# Designing a minibinder for the copper chaperone PCu(A)C

The target is PCu(A)C, a copper chaperone from Sphingomonadales, and the sequence used here may cover just one domain.

Target sequence: MKRLTLFAAFVLAGSTALSACGSSDEPAEEAKPAERLVAEGGKLVLPAVSGRPAAVYFDITYNSGGAPIMESASVEGAEKTEIHATDMKNGAAMMGVAAPIAMFARKTIKFEPGGYHLMVMDPADSWKAGDSTNVTIKLDNGEETTFPVEIQAAGDER

The binding site spans several strands and their neighboring loops, mixing hydrophobic and charged side chains with exposed backbone. Facing it is a helical minibinder of 92 residues.

Starting design: DDDDDEEEIYEIFEEFVRYIYKQLINNPLFRKLFFENNDDDDLDDLKEYIRRRFKKYLKYKKVDEEYYYELEELLEEHVEELAESIIEELKQ

Structure prediction before any mutation:
């Protein structure tokens, strides 16, 4: 009796147990497709000094694989938007264009003061606190999302 | 000469390994992704990210396209070990 016949017998015994009509032991039900690229909590903070850039903050989560890179950002009403990071060098915060941001599955990247942010050059003169505009984030795999941000004044709430 | 080509291929690959390791290890915002959340998919995601970075690296460095197949095969032989090493360092 060959070893292949012995392996077949093991497989056949297992298969016989599963060949009963009505085997419905499916894996966990397939979830509905989650939204693949989701942004929340968006705000655009106007500069305190006219002529300076505005800053945009939000949380963004990617719910799929392949680790795409955040390629670009745009804001409706602005011509130029850059992705920036605050980094610590020699104990001092340094701002500059961010290194490539990888979108790992189910990790939330926070665009927040002291971290990542968008720099919006030449904010629109029509933007006022309490208004809304749209931000679009594009990944290098062609996926994108557009979401609203609340426009906020810089400085004190008095 | 085939020996010269093989040596050049290994030099390009080793340069990339040092480059990507340094880039990721020295990025505190990248470290934060792995410190706050551990996910079973992290290794596979990092491997895929490294593959994408490698393709862009070869184009940016203007590496001769006749080397691409061998370079990509060489990456596939090592990408899991590289990614594991990076993740281990990032969680340090």
């Amino acid at each position: 009796m060959k070893r292949l016949t012995l392996f077949a017998a093991f497989v056949l015994a297992g298969s016989t147990a599963l060949s009963a009509c009505g085997s419905s032991d499916e894996p966990a039900e397939e979830a509905k497709p989650a939204e693949r690229l989701v942004a929340e909590g968006g705000k655009l903070v106007l500069p305190a000094v006219s002529g300076r850039p505005a800053a945009v903050y939000f949380d963004i989560t990617y719910n799929s694989g392949g680790a795409p890179i955040m390629e670009s950002a745009s804001v409706e009403g602005a011509e130029k938007t850059e992705i920036h990071a605050t980094d610590m060098k020699n104990g001092a915060a340094m701002m500059g264009v961010a290194a490539p941001i990888a979108m790992f599955a189910r990790k939330t990247i926070k665009f927040e003061p002291g971290g990542y942010h968008l720099m919006v050059m030449d904010p629109a003169d029509s933007w006022k606190a309490g208004d809304s505009t749209n931000v679009t984030i594009k990944l290098d795999n062609g996926e994108e999302t557009t979401f609203p941000v609340e426009i906020q004044a810089a400085g004190d709430e008095r | 000469d085939d020996d010269d080509d093989e040596e050049e291929i290994y030099e390009i690959f080793e340069e990339f390994v040092r480059y990507i390791y340094k880039q990721l290890i020295n990025n505190p915002l990248f470290r934060k992704l792995f410190f706050e959340n551990n996910d079973d998919d992290d290794l596979d995601d990092l491997k895929e990210y490294i593959r994408r970075r490698f393709k862009k690296y070869l184009k940016y460095k203007k590496v001769d396209e006749e080397y691409y197949y061998e370079l990509e095969e060489l990456l596939e032989e090592h990408v899991e070990e590289l990614a594991e090493s990076i993740i281990e360092e990032l969680k340090q």

All structures and binding outcomes here are computed, not measured. Each mutant is made from the best design so far, called the working design, and compared with it.

## 1. D45V and K56V

In helix 3, the binder's Asp45 rests against target Phe104 and hydrogen-bonds to the Ala105 backbone, while its Lys56 forms a salt bridge with target Asp140. What happens when both become valine?

The result is a large predicted loss, with no reliable binding pose, so the starting design stays. Valine's side chain can form neither polar interaction, which may explain the loss, though either mutation could be responsible.

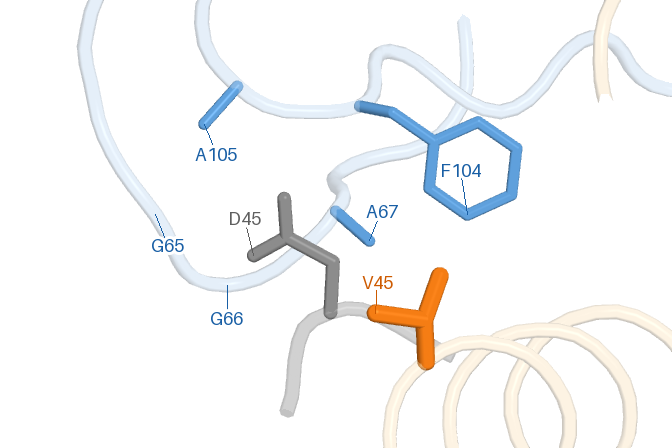
D45V is shown near target Gly66, Phe104 and Ala105, with the old side chain gray, the new one orange and target residues blue. Here and below, any dashes link polar atoms that lie close in one sampled model; a bond that most other predictions lack is treated as absent in the text.

## 2. F30Y, L33K, D39G and Y49H

On helix 2, Phe30 touches target Phe104, and Leu33 meets target Lys107 through packing and a backbone hydrogen bond. Loop residue Asp39 pairs with target Arg106, and Tyr49 of helix 3 lies against target Ile69 and Ala102. How do these four mutations fare together?

This mutant is a much poorer predicted binder and is dropped. Its placement is uncertain. Plausibly it suffers from a lost salt bridge, a positive charge beside Lys107 or weaker hydrophobic packing, but these cannot be separated.

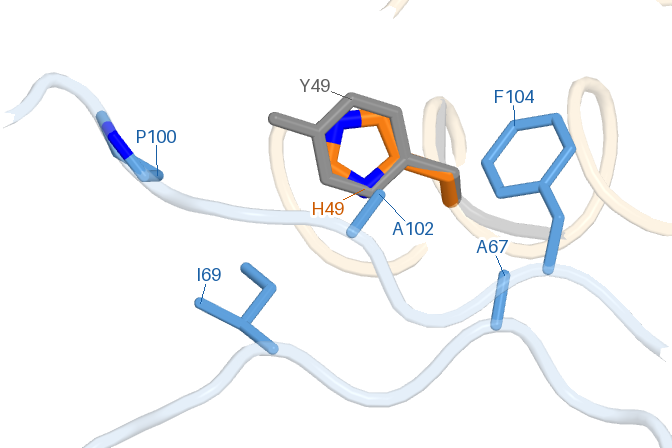
Y49H is laid onto the earlier pose, near target Ile69, Ala102 and Phe104.

## 3. R52K

Arg52 in helix 3 hydrogen-bonds to the backbone of target Gly66 and forms a salt bridge with target Asp140. Does it matter which basic residue sits here?

Lysine gives a predicted gain, and R52K enters the working design. Lys52 keeps both interactions and adds a hydrogen bond to the target's Ala67 backbone. Its compact charged tip may fit well between the loop carbonyls and Asp140 in this pose.

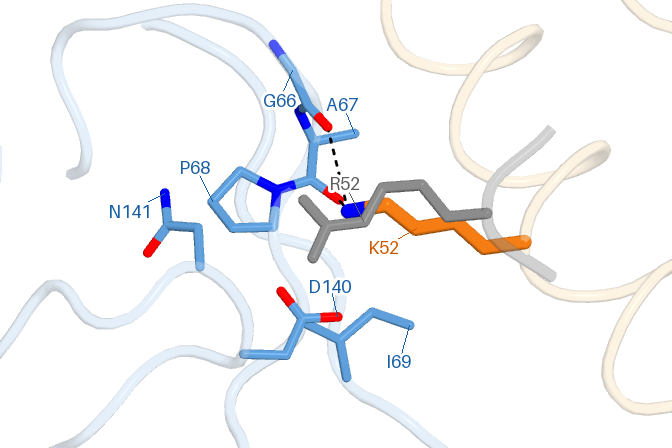
R52K is shown with target Gly66, Ala67 and Asp140.

## 4. E36Q and S85E

The binder's Glu36, in the loop after helix 2, only grazes target Lys110. Ser85 in helix 4 has no lasting contact with the target. What comes of changing both?

A large predicted gain follows, and both mutations are kept. Gln36 packs against target Thr108 and hydrogen-bonds to its backbone, while Glu85 stays clear of the target. The pose shifts too: Leu33 reaches target Ile109, Asn37 bonds to the target's Arg106 backbone, and Asp41 touches target Ala105.

Glutamine's amide can donate a hydrogen bond to a backbone carbonyl, which glutamate cannot. That makes E36Q the likelier cause, although it is not tested alone.

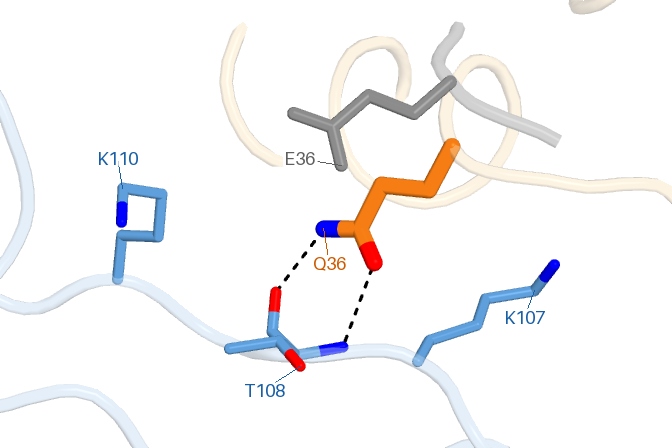
E36Q is shown with target Lys107, Thr108 and Lys110.

## 5. D39L

Asp39, in the same binder loop, forms a salt bridge with target Arg106. What does a leucine do in its place?

It brings a large predicted loss and is not kept. No dependable pose emerges. Leucine cannot balance arginine's charge, so the salt bridge probably matters, though aspartate may also help shape the loop.

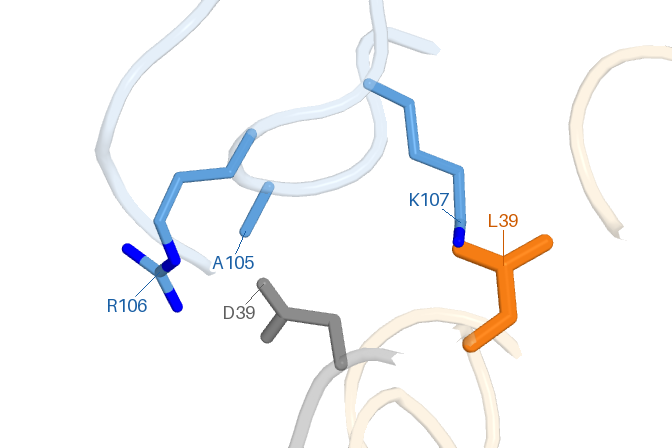
D39L is overlaid on the earlier pose beside target Ala105, Arg106 and Lys107.

## 6. R18D and E81Q

Neither Arg18 in helix 1 nor Glu81 in helix 4 makes steady contact with the target. Does reversing one charge and removing the other have an effect?

Predicted binding is essentially unchanged, and the working design stands. Both new residues remain off the interface, which likely explains the tolerance. The binder's Leu33 picks up a contact with target Phe104, to no evident benefit.

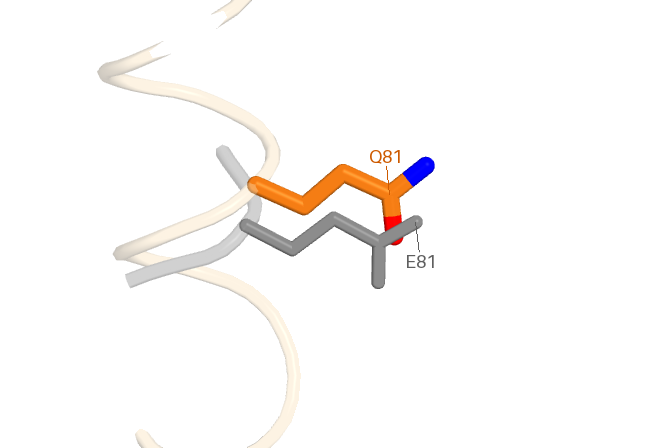
E81Q is shown with no target residue near enough to draw.

## 7. L33N, D45E, K52R and H78Y

Leu33 now packs against target Lys107 and Ile109. Asp45 bonds to the target backbone at Gly66 and Ala105 and touches Ala67 and Phe104. Lys52 engages target Gly66, Ala67, Ile69 and Asp140, while His78 in helix 4 lies off the interface. How does the combination compare?

It is a better predicted binder, and all four mutations are carried forward. In a shifted pose, Asn33 retains only the Ile109 contact. Glu45 keeps both hydrogen bonds and packs against target Gly65, Phe104 and Ala105. The restored Arg52 holds the backbone bonds and salt bridge, now lying against target Ala67 and Pro68. Tyr78 makes no steady contact.

Elsewhere, the backbone bond to target Lys107 passes from Asn37 to Phe34, which stops packing against it. Gln36 gains contact with Lys107 and Lys56 with target Ile69, while Asp41 leaves Ala105. Glutamate's extra reach may suit the gap between the target loops, but no single mutation can be credited, and arginine need not beat lysine at 52.

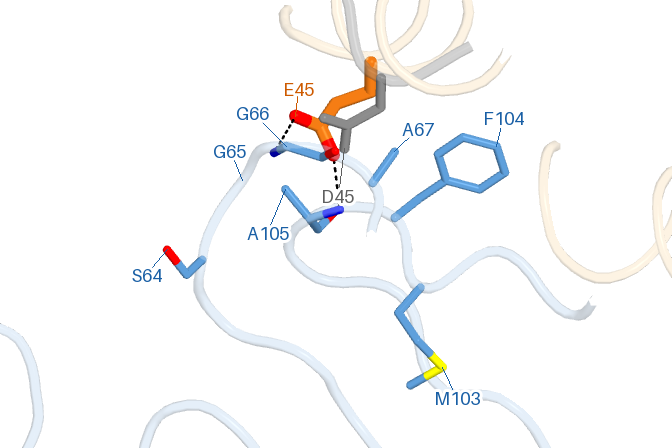
D45E is shown with target Gly65, Gly66, Phe104 and Ala105.

## 8. R52E and R53K

Arg52 engages the target's Gly66–Pro68 stretch and Asp140, and its helix 3 neighbor Arg53 leans on target Pro100. What if the first turns acidic and the second becomes lysine?

The mutant shows a large predicted loss and is set aside. Neither new residue holds on to the target, and Lys56 loses target Ile69. Glutamate should repel Asp140 and cannot donate hydrogen bonds as lysine and arginine do, making R52E the main suspect, though R53K may contribute.

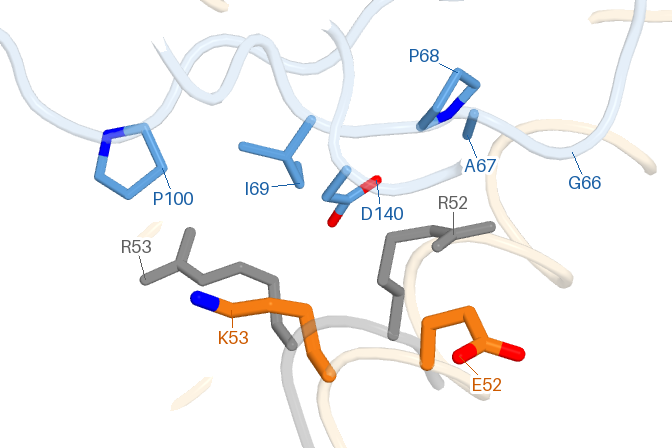
R52E and R53K are shown with target Gly66, Ala67, Pro100 and Asp140.

## 9. Q23L

Gln23 in helix 1 just brushes target Ala99. How does a hydrophobic side chain fare at this edge?

Q23L is a far poorer predicted binder, so glutamine stays. Leu23 does pack against target Pro100, but Arg52 loses its bond to the target's Ala67 backbone and Lys56 loses target Ile69. The new contact may nudge helix 3 away from more useful ones.

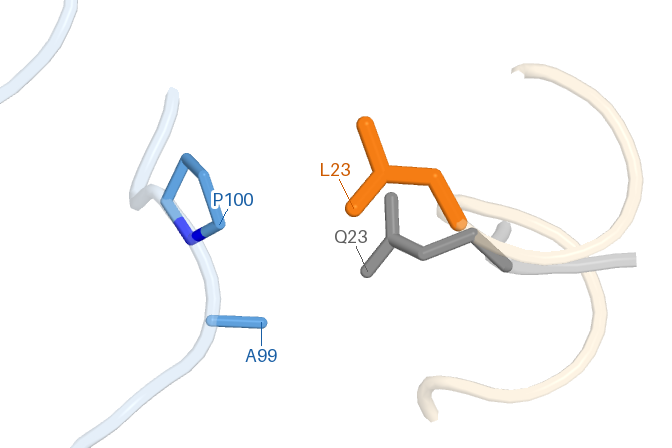
Q23L is shown beside target Ala99 and Pro100.

## 10. F34Y and E48G

Phe34 in helix 2 packs against target Phe104, and its backbone bonds to target Lys107. Glu48 in helix 3 rests on target Gly66. What follows from adding a hydroxyl to one and removing the other's side chain?

The predicted loss is large, with no trustworthy pose, and the pair is discarded. The hydroxyl may be hard to accommodate near Phe104, or glycine may loosen helix 3. The mutant does not distinguish these explanations.

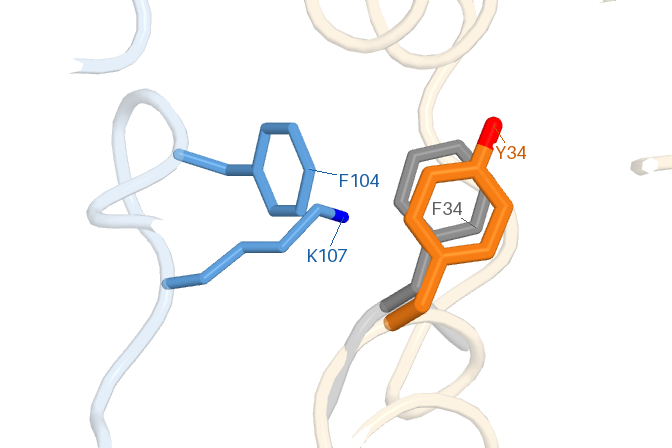
F34Y is placed on the earlier pose with target Phe104 and Lys107.

## 11. N33Y

Asn33 in helix 2 touches only target Ile109. What does a large aromatic residue change?

The mutant is about an equal predicted binder, and asparagine remains. Tyr33 spreads over target Thr108, Ile109, Lys110 and Tyr116 and hydrogen-bonds to the Lys110 backbone. The position evidently has room, but the contacts do not explain why filling it brings no gain.

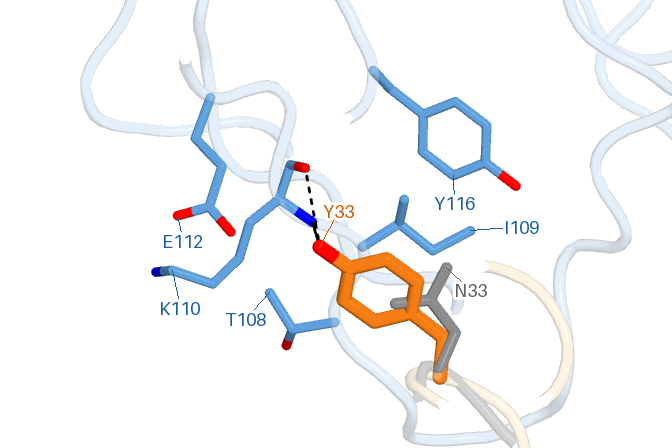
N33Y is shown with target Thr108, Ile109, Lys110 and Tyr116.

## 12. L29M

Leu29 in helix 2 lies against target Gly115 and Tyr116. How does the more flexible methionine compare?

There is no clear predicted change, so the working design keeps leucine. Met29 covers the same residues, and Arg52 adds packing against target Asp140. This patch seems to accept either medium-sized hydrophobic side chain.

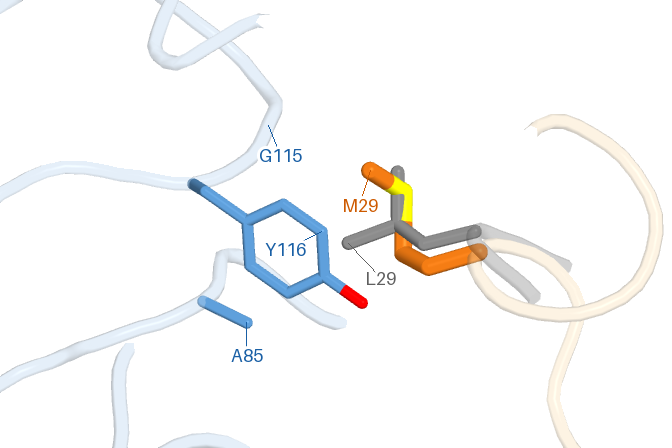
L29M is shown with target Ala85, Gly115 and Tyr116.

## 13. Q36K

Gln36 nestles against target Lys107 and Thr108 and bonds to the Thr108 backbone. What happens with lysine at this loop position?

A large predicted loss rules it out. Lys36 only skims target Thr108 and Lys110. Asn37 loses its bond to Lys107, and Glu45 lets go of target Gly65 and Gly66, although Arg52 gains packing on Asp140. Nearby target lysines may repel the new charge. Since neither glutamate nor lysine makes the Thr108 bond, a neutral amide seems the best fit.

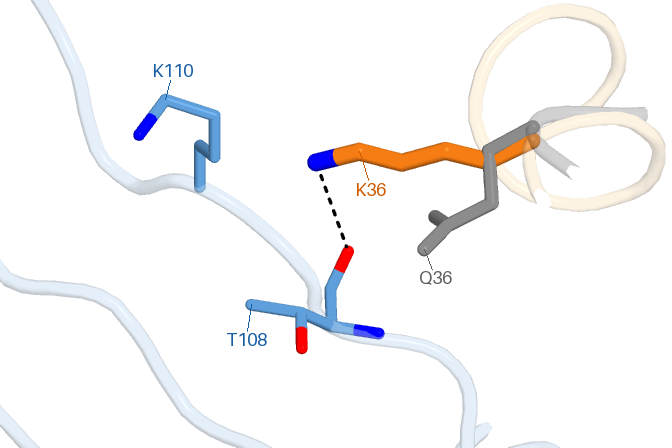
Q36K is shown near target Thr108 and Lys110, with the old binder laid onto the new pose.

## 14. L46V

Leu46 in helix 3 makes only slight contact with target Phe104 in the working design. What does a smaller, branched residue do?

L46V is a poorer predicted binder and is left behind. Yet Val46 packs against Phe104, Phe34 and Asn37 gain contacts with target Lys107, and Arg52 packs on target Asp140. The contacts do not account for the loss. Valine may instead weaken the binder's own fold, as it favors helices less than leucine does.

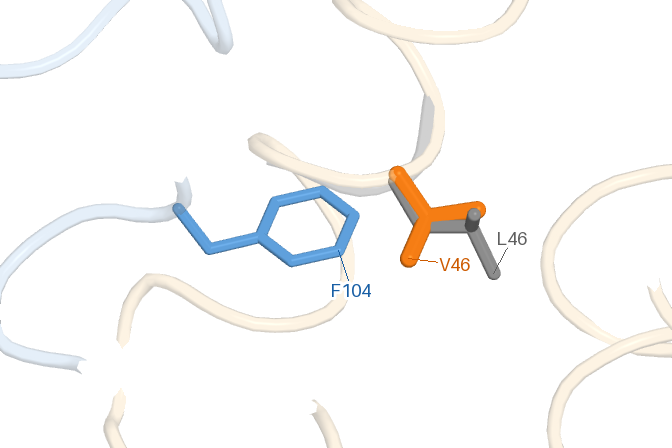
L46V is shown next to target Phe104.

## 15. Q23N, N37F, D41A and E45D

Gln23 grazes target Ala99, and loop residue Asn37 hydrogen-bonds to target Lys107 and the Arg106 backbone. In helix 3, Asp41 pairs with Arg106, while Glu45 bridges the target backbone at Gly66 and Ala105. What is the net effect of replacing all four?

Together they produce a large predicted loss, and none is kept. Asn23 and Ala41 make no steady contact. Phe37 packs against Arg106 and Lys107 but bonds only through its backbone, to Lys107. Asp45 merely touches target Phe104, while Glu48 gains target Ala67.

The added packing probably cannot replace the missing polar interactions. Aspartate at 45 makes both backbone bonds in an earlier design, however, so its shorter length is not a sufficient explanation.

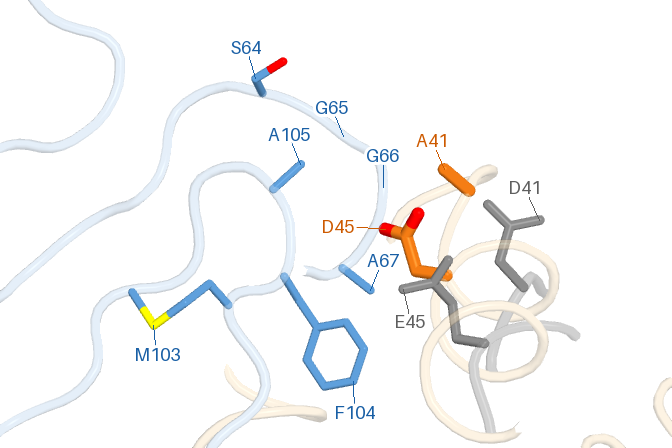
E45D and D41A are shown with target Gly65, Gly66, Phe104 and Ala105.

## 16. D41E and Y49R

Asp41 forms a salt bridge with target Arg106, and Tyr49 covers target Ile69, Ala102 and Phe104. How does the binder respond to a longer acid and an arginine?

It becomes a much poorer predicted binder with no well-defined pose, and the working design is retained. D41E preserves the charge, whereas Y49R puts a charge on a hydrophobic patch. The latter is the likelier cause, though neither is tested alone.

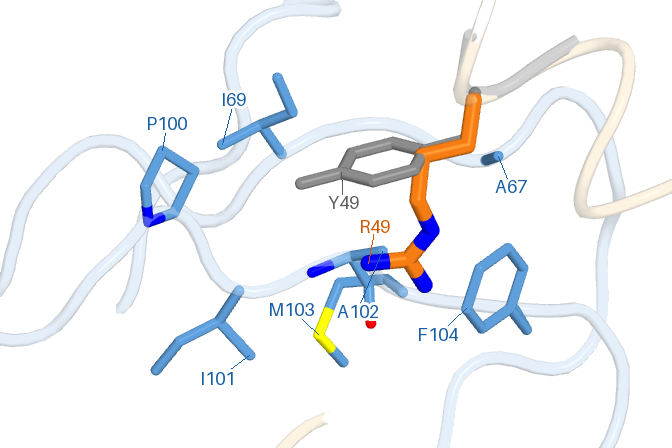
Y49R is laid onto the earlier pose with target Ile69, Ala102 and Phe104.

## The resulting design

The best design is mutant 7, a far better predicted binder than the start, with a confidently modelled interface. It carries L33N, E36Q, D45E, H78Y and S85E, with position 52 back at arginine.

Final sequence: DDDDDEEEIYEIFEEFVRYIYKQLINNPLFRKNFFQNNDDDDLDELKEYIRRRFKKYLKYKKVDEEYYYELEELLEEYVEELAEEIIEELKQ

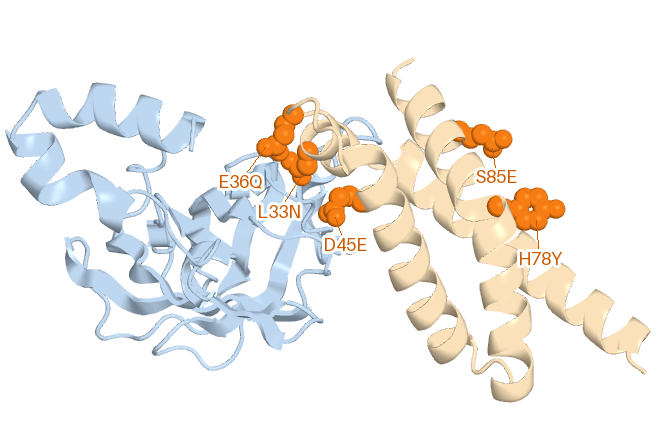
The final complex shows the target in pale blue and the binder in pale orange, with side chains that differ from the start as orange spheres.

## What this target wants

The predictions favor a hydrophobic center, with binder Phe30, Phe34 and Tyr49 around target Phe104 and Tyr49 also covering Ile69 and Ala102. Leucine is preferred to valine at binder position 46, while leucine or methionine at 29 suits target Gly115 and Tyr116.

Around that center, they favor matched charges: acids at binder positions 39, 41 and 42 for target Arg106 and Lys107, and bases at 52 and 56 for target Asp140. Binder Lys32 also pairs with target Glu112, though it is never varied. The target's exposed backbone is met by binder Gln36 at Thr108, Asn37 at Arg106, an acid at 45 near Gly66 and Ala105, and arginine or lysine at 52 near Gly66 and Ala67.

Single mutations argue against leucine at binder positions 23 and 39 and lysine at 36. Combined mutations suggest, less firmly, avoiding an acid at 52, a charge at 49 and nonpolar residues at 37, 41, 45 and 56. Position 33 accepts asparagine or tyrosine, and 18 and 81 appear tolerant. Overall, the predictions favor preserving the salt bridges and backbone hydrogen bonds over simply adding contact.